Mutating an antibody Fv against an ABM domain protein

The binder covers a mostly helical surface of its target, with an adjoining loop and strand, where hydrophobic and polar side chains lie together. The target is an ABM domain-containing protein from the Bacteroidota/Chlorobiota group. All structures and binding effects here are predicted by computer, and none is measured.

Target sequence: MSIEYIRFKIGEEHQFNFVQAIREACKIIAAYPECLNYEIIQCEEDTTLFVWRIAWTSTDAHLNGFRKDKIFEPFYQLMQPFISFIQEMNHYNKIV

Starting Fv: VH: EVQLQQSGAELVKPGASVKLSCKASGYRIKESLTYWVKQRPGQGPEWIGEIHALIDFAKFNEKFKSKATLTVDKSSSTAYIQLSSLTSEDSAVYYCSSNGSDETPLLGMAYWGQGTTLTVSS VL: DVVMTQTPKFLLVSAGDRVTITCKASQSVGTSLAWYQQKPGQSPKLLIYYASNRYTGVPDRFTGSGYGTDFTFTISAVQAEDLAVYFCQQSSSSPITFGGGTKLEIK

Numbering runs sequentially along each chain. Binder residues are marked VH or VL, and unmarked residues belong to the target. Each round is compared with the baseline, the best design so far, beginning with the starting Fv.

Round 1. What does VH F57M + VH P105M do?

Result: Predicted binding is greatly reduced. In the baseline, VH F57 in CDR-H2 lies against F72, E73 and Y76, and VH P105 in CDR-H3 rests on P81. The mutant cannot be placed reliably, so its contacts are unknown. Flexible methionines may be poor substitutes for these rings, though either change could be responsible.

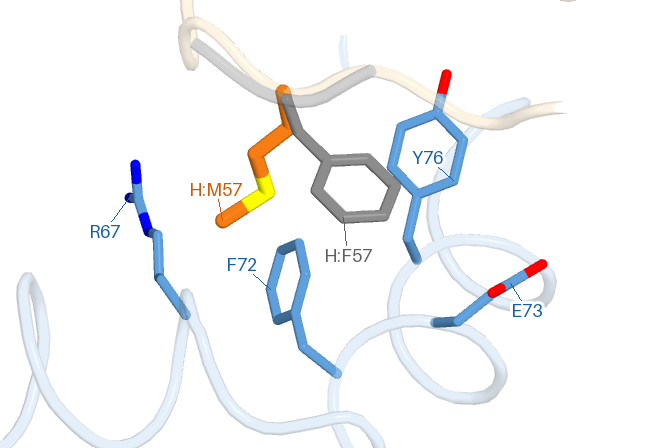
VH F57M overlaid on the baseline pose near R67, F72, E73 and Y76, with the old side chain gray, the new one orange and target residues blue. Only one of the repeated predictions is pictured each time, with dashes for its possible hydrogen bonds; the description keeps to bonds found in a majority of the models.

Round 2. How does VH L54I + VH I55M + VL Y50Q fare?

Result: Computed binding goes down sharply. VH L54 normally meets hydrophobic I83, I86 and M89. VH I55 contacts R67, F72, Y76 and M89, and its backbone hydrogen-bonds to R67, while VL Y50 has no consistent partner. No dependable pose emerges. Both VH replacements are hydrophobic, so shape may matter here.

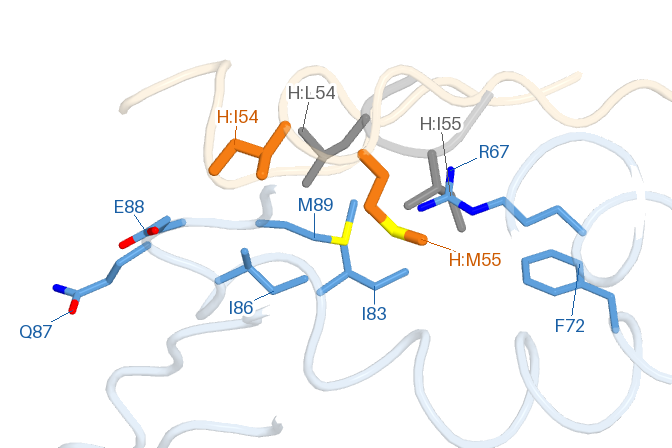
VH L54I and VH I55M near R67, F72, I83, I86 and M89.

Round 3. What follows from VH L33P + VH I55V + VL P95T?

Result: The modelled interaction gets much weaker, and the binding position becomes uncertain. VH L33 in CDR-H1 had leaned on Q80, whereas VL P95 had no lasting contact. Valine shortens the reach of VH 55, and adding or removing proline could distort a loop.

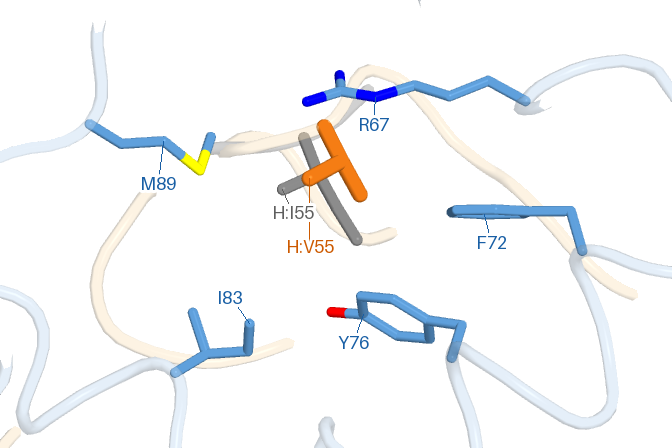
VH I55V beside R67, F72, Y76, I83 and M89.

Round 4. What happens with VH E50S?

Result: This mutant is predicted to bind far worse, with no trustworthy pose. VH E50 in CDR-H2 hydrogen-bonds to Y76 in the baseline. Serine is uncharged and probably too short to reach that partner. With only one mutation, the loss can be assigned to this position.

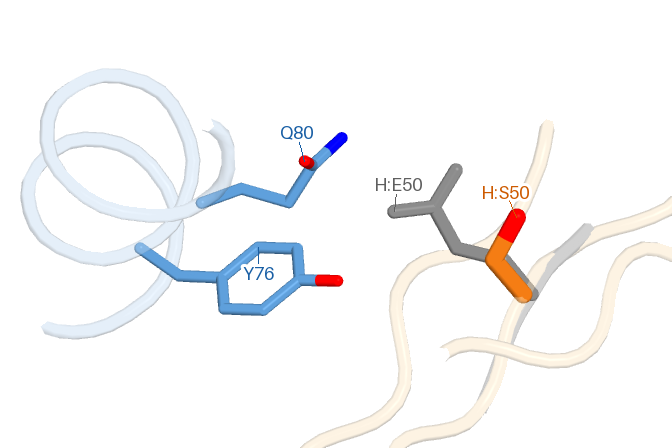
VH E50S overlaid on the baseline pose beside Y76 and Q80.

Round 5. And VH Y35V + VH F57L + VH T104F?

Result: Predicted affinity decreases, and the new contacts cannot be established. VH Y35 had only grazed Q80, as VH T104 had H14. As in round 1, VH 57 loses its aromatic ring beside F72 and Y76, a plausible but unisolated cause.

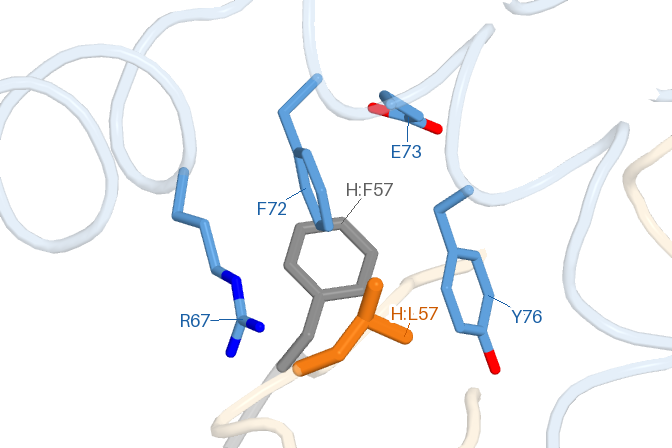
VH F57L overlaid on the baseline pose near F72, E73 and Y76.

Round 6. What comes of VH L33M + VH L54A + VL Y50F?

Result: Computed binding goes down steeply, leaving the pose unresolved. Alanine removes most of the side chain that covered I83, I86 and M89, a likely cost. Methionine also alters the residue facing Q80, while VL Y50 had no regular contact to lose.

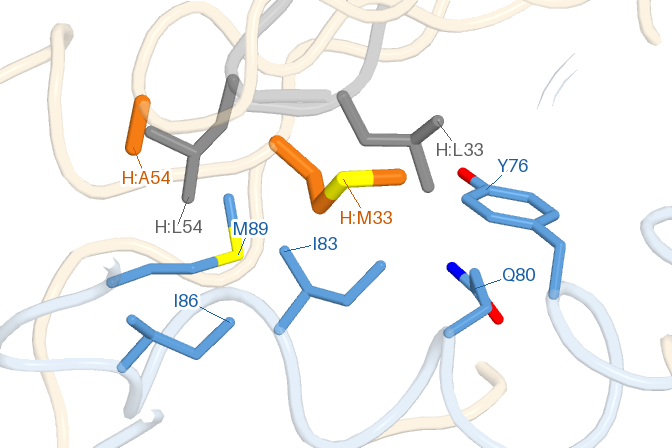
VH L33M and VH L54A near Q80, I83, I86 and M89.

Round 7. How does VH L54Q compare?

Result: Predicted binding is severely reduced, and the Fv finds no reliable placement. Glutamine brings a polar amide to the spot where leucine met I83, I86 and M89. Together with rounds 2 and 6, this single mutation suggests that the patch needs both leucine's hydrophobicity and its shape.

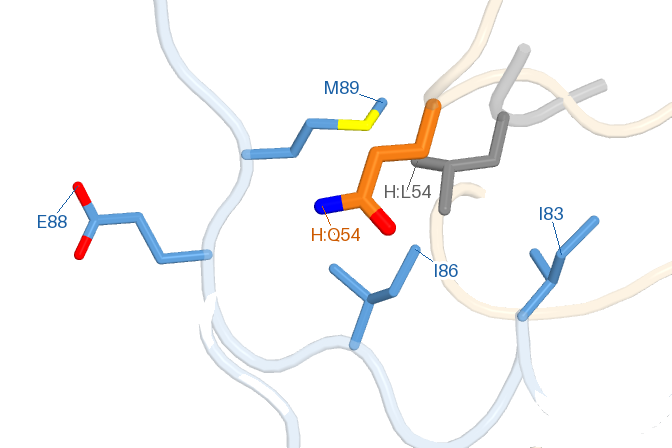
VH L54Q facing I83, I86, E88 and M89.

Round 8. What about VH L33V + VH E103D + VL S94T?

Result: The modelled interaction gets weaker, with no convincing pose. VH E103 had no stable partner, and VL S94 only brushed Q77. Valine may fall short of Q80, but these conservative changes are not tested separately.

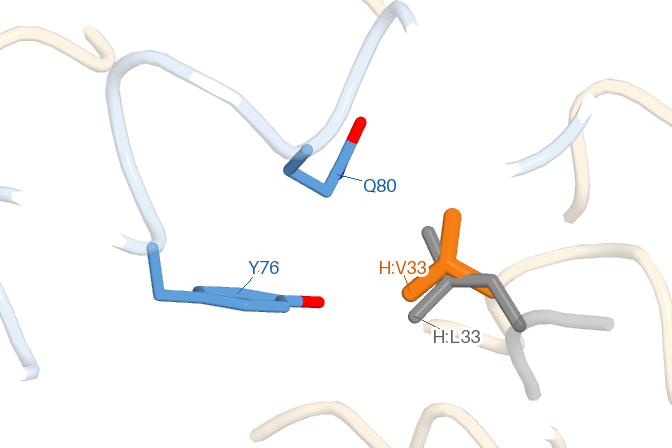
VH L33V near Y76 and Q80.

Round 9. What does VH L33Y + VH F57W bring?

Result: Predicted binding is essentially unchanged. VH Y33 keeps the Q80 contact, hydrogen-bonds to that residue's backbone and reaches I83. VH W57 stays on F72 and Y76 but leaves E73. Hydrogen bonds form from VH E50 to Q80 and VH H52 to S84, while VH K59 loses its bond to Q77 and VH I55 leaves F72. Gains and losses seem to cancel, and the starting Fv remains the baseline.

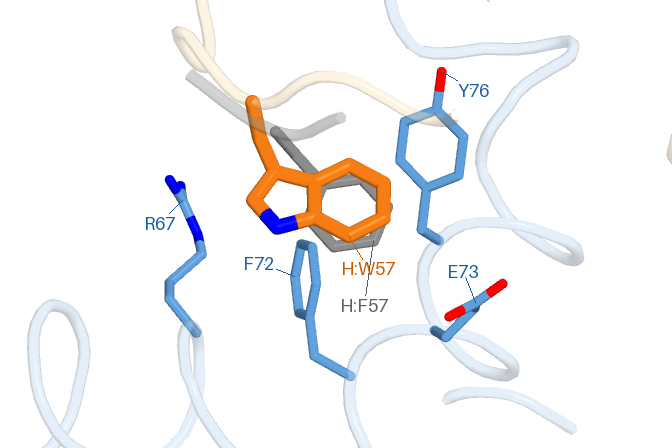
VH F57W beside R67, F72, E73 and Y76.

Round 10. How does VH E50D + VH T104I perform?

Result: Predicted affinity decreases greatly, and the pose is in doubt. Aspartate keeps the charge of VH E50 but is one carbon shorter. Alongside round 4, this suggests that reaching Y76 takes length, although the change near H14 at VH 104 may contribute.

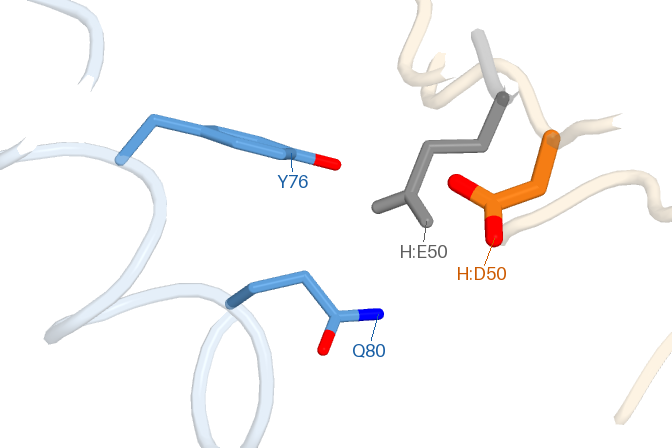
VH E50D near Y76 and Q80.

Round 11. What happens with VH F57Y + VH E103T?

Result: Computed binding goes up. VH Y57 keeps an aromatic ring on F72 and Y76, though it no longer contacts E73. VH T103 settles against F85, which may prefer a small neutral neighbor to a charged one. Hydrogen bonds appear from VH E50 to Q80, and from VH H52 and the VH E31 backbone to S84. Neither mutation can take sole credit, and both enter the baseline.

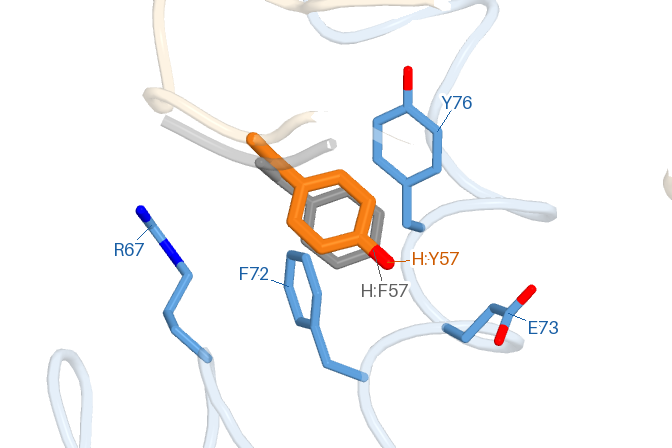
VH F57Y beside R67, F72, E73 and Y76.

Round 12. What is the effect of VH H52A + VH K59R + VH L107D?

Result: Predicted binding is improved. In CDR-H2, VH H52 had contacted I83 and bonded to S84, whereas the small alanine sits against Y76. VH R59 retains lysine's Y76 contact and Q77 hydrogen bond but drops E73. VH D107 just skims P81, where leucine had no regular contact.

Elsewhere, VH L33 gains I83, VH L54 gains M89, and the VL S92 backbone bonds to Q77. VH L54 and VH I55 leave I83, and the VH E31 bond to S84 disappears. Removing the histidine may let the surfaces resettle, but the effects are entangled. All three mutations are carried forward.

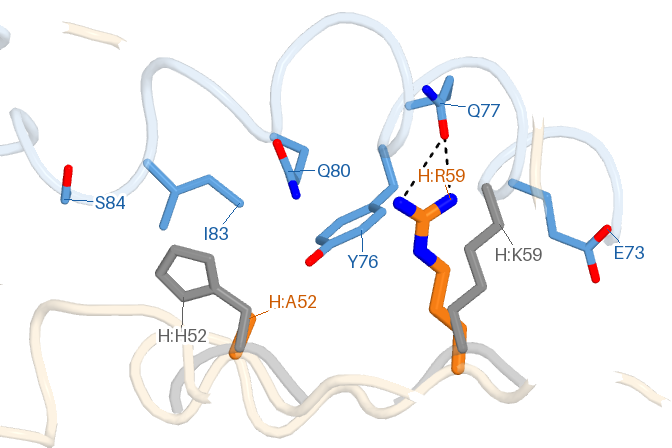
VH K59R and VH H52A near E73, Y76, Q77, Q80, I83 and S84.

Round 13. What does VH I55L do?

Result: Predicted affinity increases. Leucine preserves the backbone hydrogen bond to R67 and the contacts with Y76 and M89, while trading packing against R67 and F72 for I83. Its branch lies farther from the backbone than isoleucine's, which probably suits this hydrophobic surface. VH I55L joins the baseline.

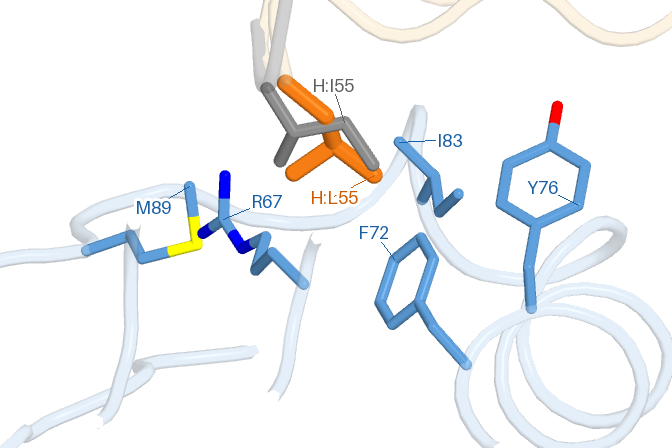
VH I55L among R67, F72, Y76, I83 and M89.

Round 14. How does VH R59K + VH D102R fare?

Result: The pair is predicted to bind worse. Lysine still contacts Y76 and bonds to Q77, and VH 102 remains at the fringe of F85. However, VH T104 loses H14 and VH P105 loses F82. The charge reversal may shift CDR-H3, or arginine may simply suit VH 59 better.

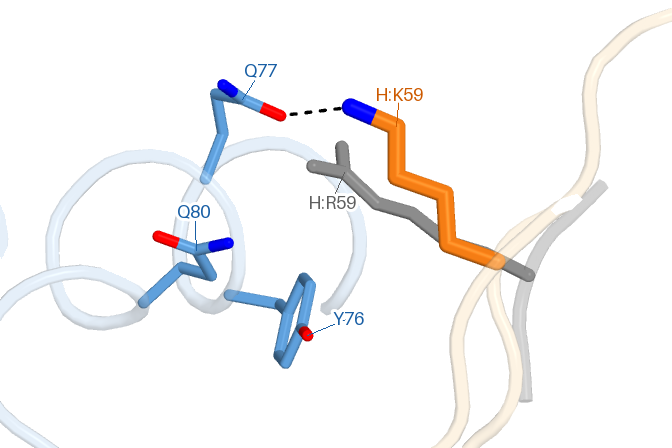
VH R59K near Y76, Q77 and Q80.

Round 15. What follows from VH Y35N + VH R59Q?

Result: Computed binding goes down. VH Y35 by now hydrogen-bonds to Q80, and the shorter asparagine loses that link. VH Q59 keeps arginine's contacts with Y76 and Q77, while VH P105 again leaves F82. The missing Q80 bond is a plausible cause, though losing arginine may also count.

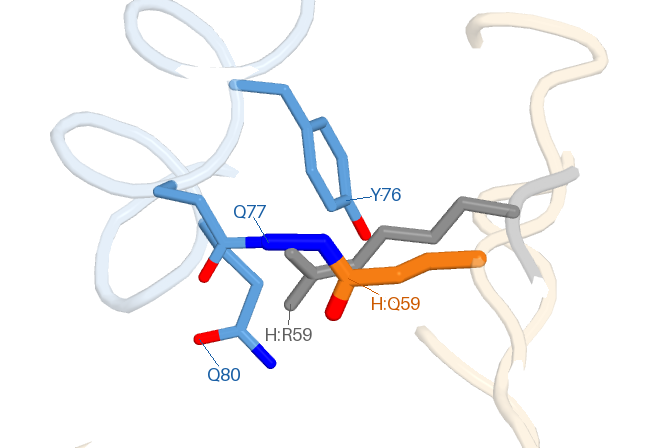
VH R59Q near Y76, Q77 and Q80.

Round 16. What about VH E31D?

Result: Predicted binding is about the same. This CDR-H1 glutamate only brushes S84, and aspartate lightly touches I83 and S84. Side-chain length seems to matter little at the rim, and the baseline stands.

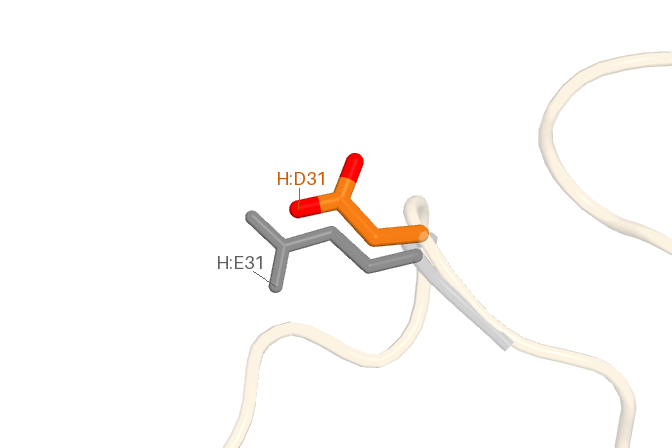
VH E31D, with no target residue close enough to draw.

The best design comes from round 13 and carries VH H52A + F57Y + I55L + K59R + E103T + L107D, all in VH. It is predicted to bind far better than the starting Fv, with moderate confidence in the modelled interface.

Final Fv: VH: EVQLQQSGAELVKPGASVKLSCKASGYRIKESLTYWVKQRPGQGPEWIGEIAALLDYARFNEKFKSKATLTVDKSSSTAYIQLSSLTSEDSAVYYCSSNGSDTTPLDGMAYWGQGTTLTVSS VL: DVVMTQTPKFLLVSAGDRVTITCKASQSVGTSLAWYQQKPGQSPKLLIYYASNRYTGVPDRFTGSGYGTDFTFTISAVQAEDLAVYFCQQSSSSPITFGGGTKLEIK

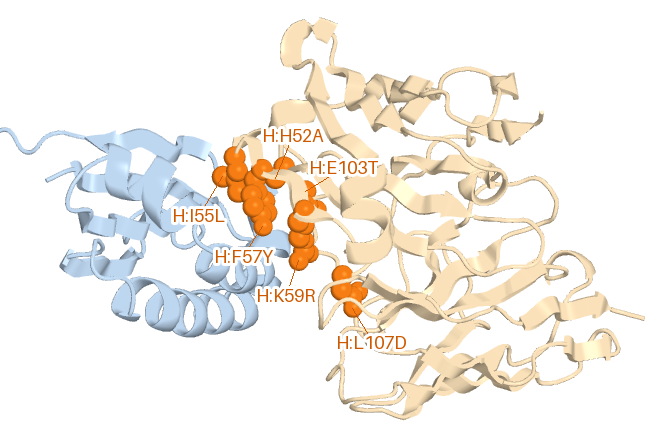
The final complex, with the target pale blue, the binder pale orange and the mutated side chains as orange spheres.

The predictions favor an interface centered on CDR-H2 and target Y76. They favor leucines at VH 54 and VH 55 against the I83, I86 and M89 patch, and an aromatic ring, tyrosine in the best design, at VH 57 against F72 and Y76. Long polar side chains supply hydrogen bonds: VH E50 to Y76 and Q80, VH Y35 to Q80, and VH R59 to Q77. VH L33 covers Q80 and I83, a small residue fits at VH 52, and VH T104 and VH P105 rest on H14, with the proline also covering P81, F82 and F85.

The clearest things to avoid are a short side chain at VH 50 and a polar one at VH 54. Non-aromatic residues at VH 57, smaller ones at VH 33 or VH 35, and replacements for VH R59 are also disfavored in the models, though only in combination with other mutations.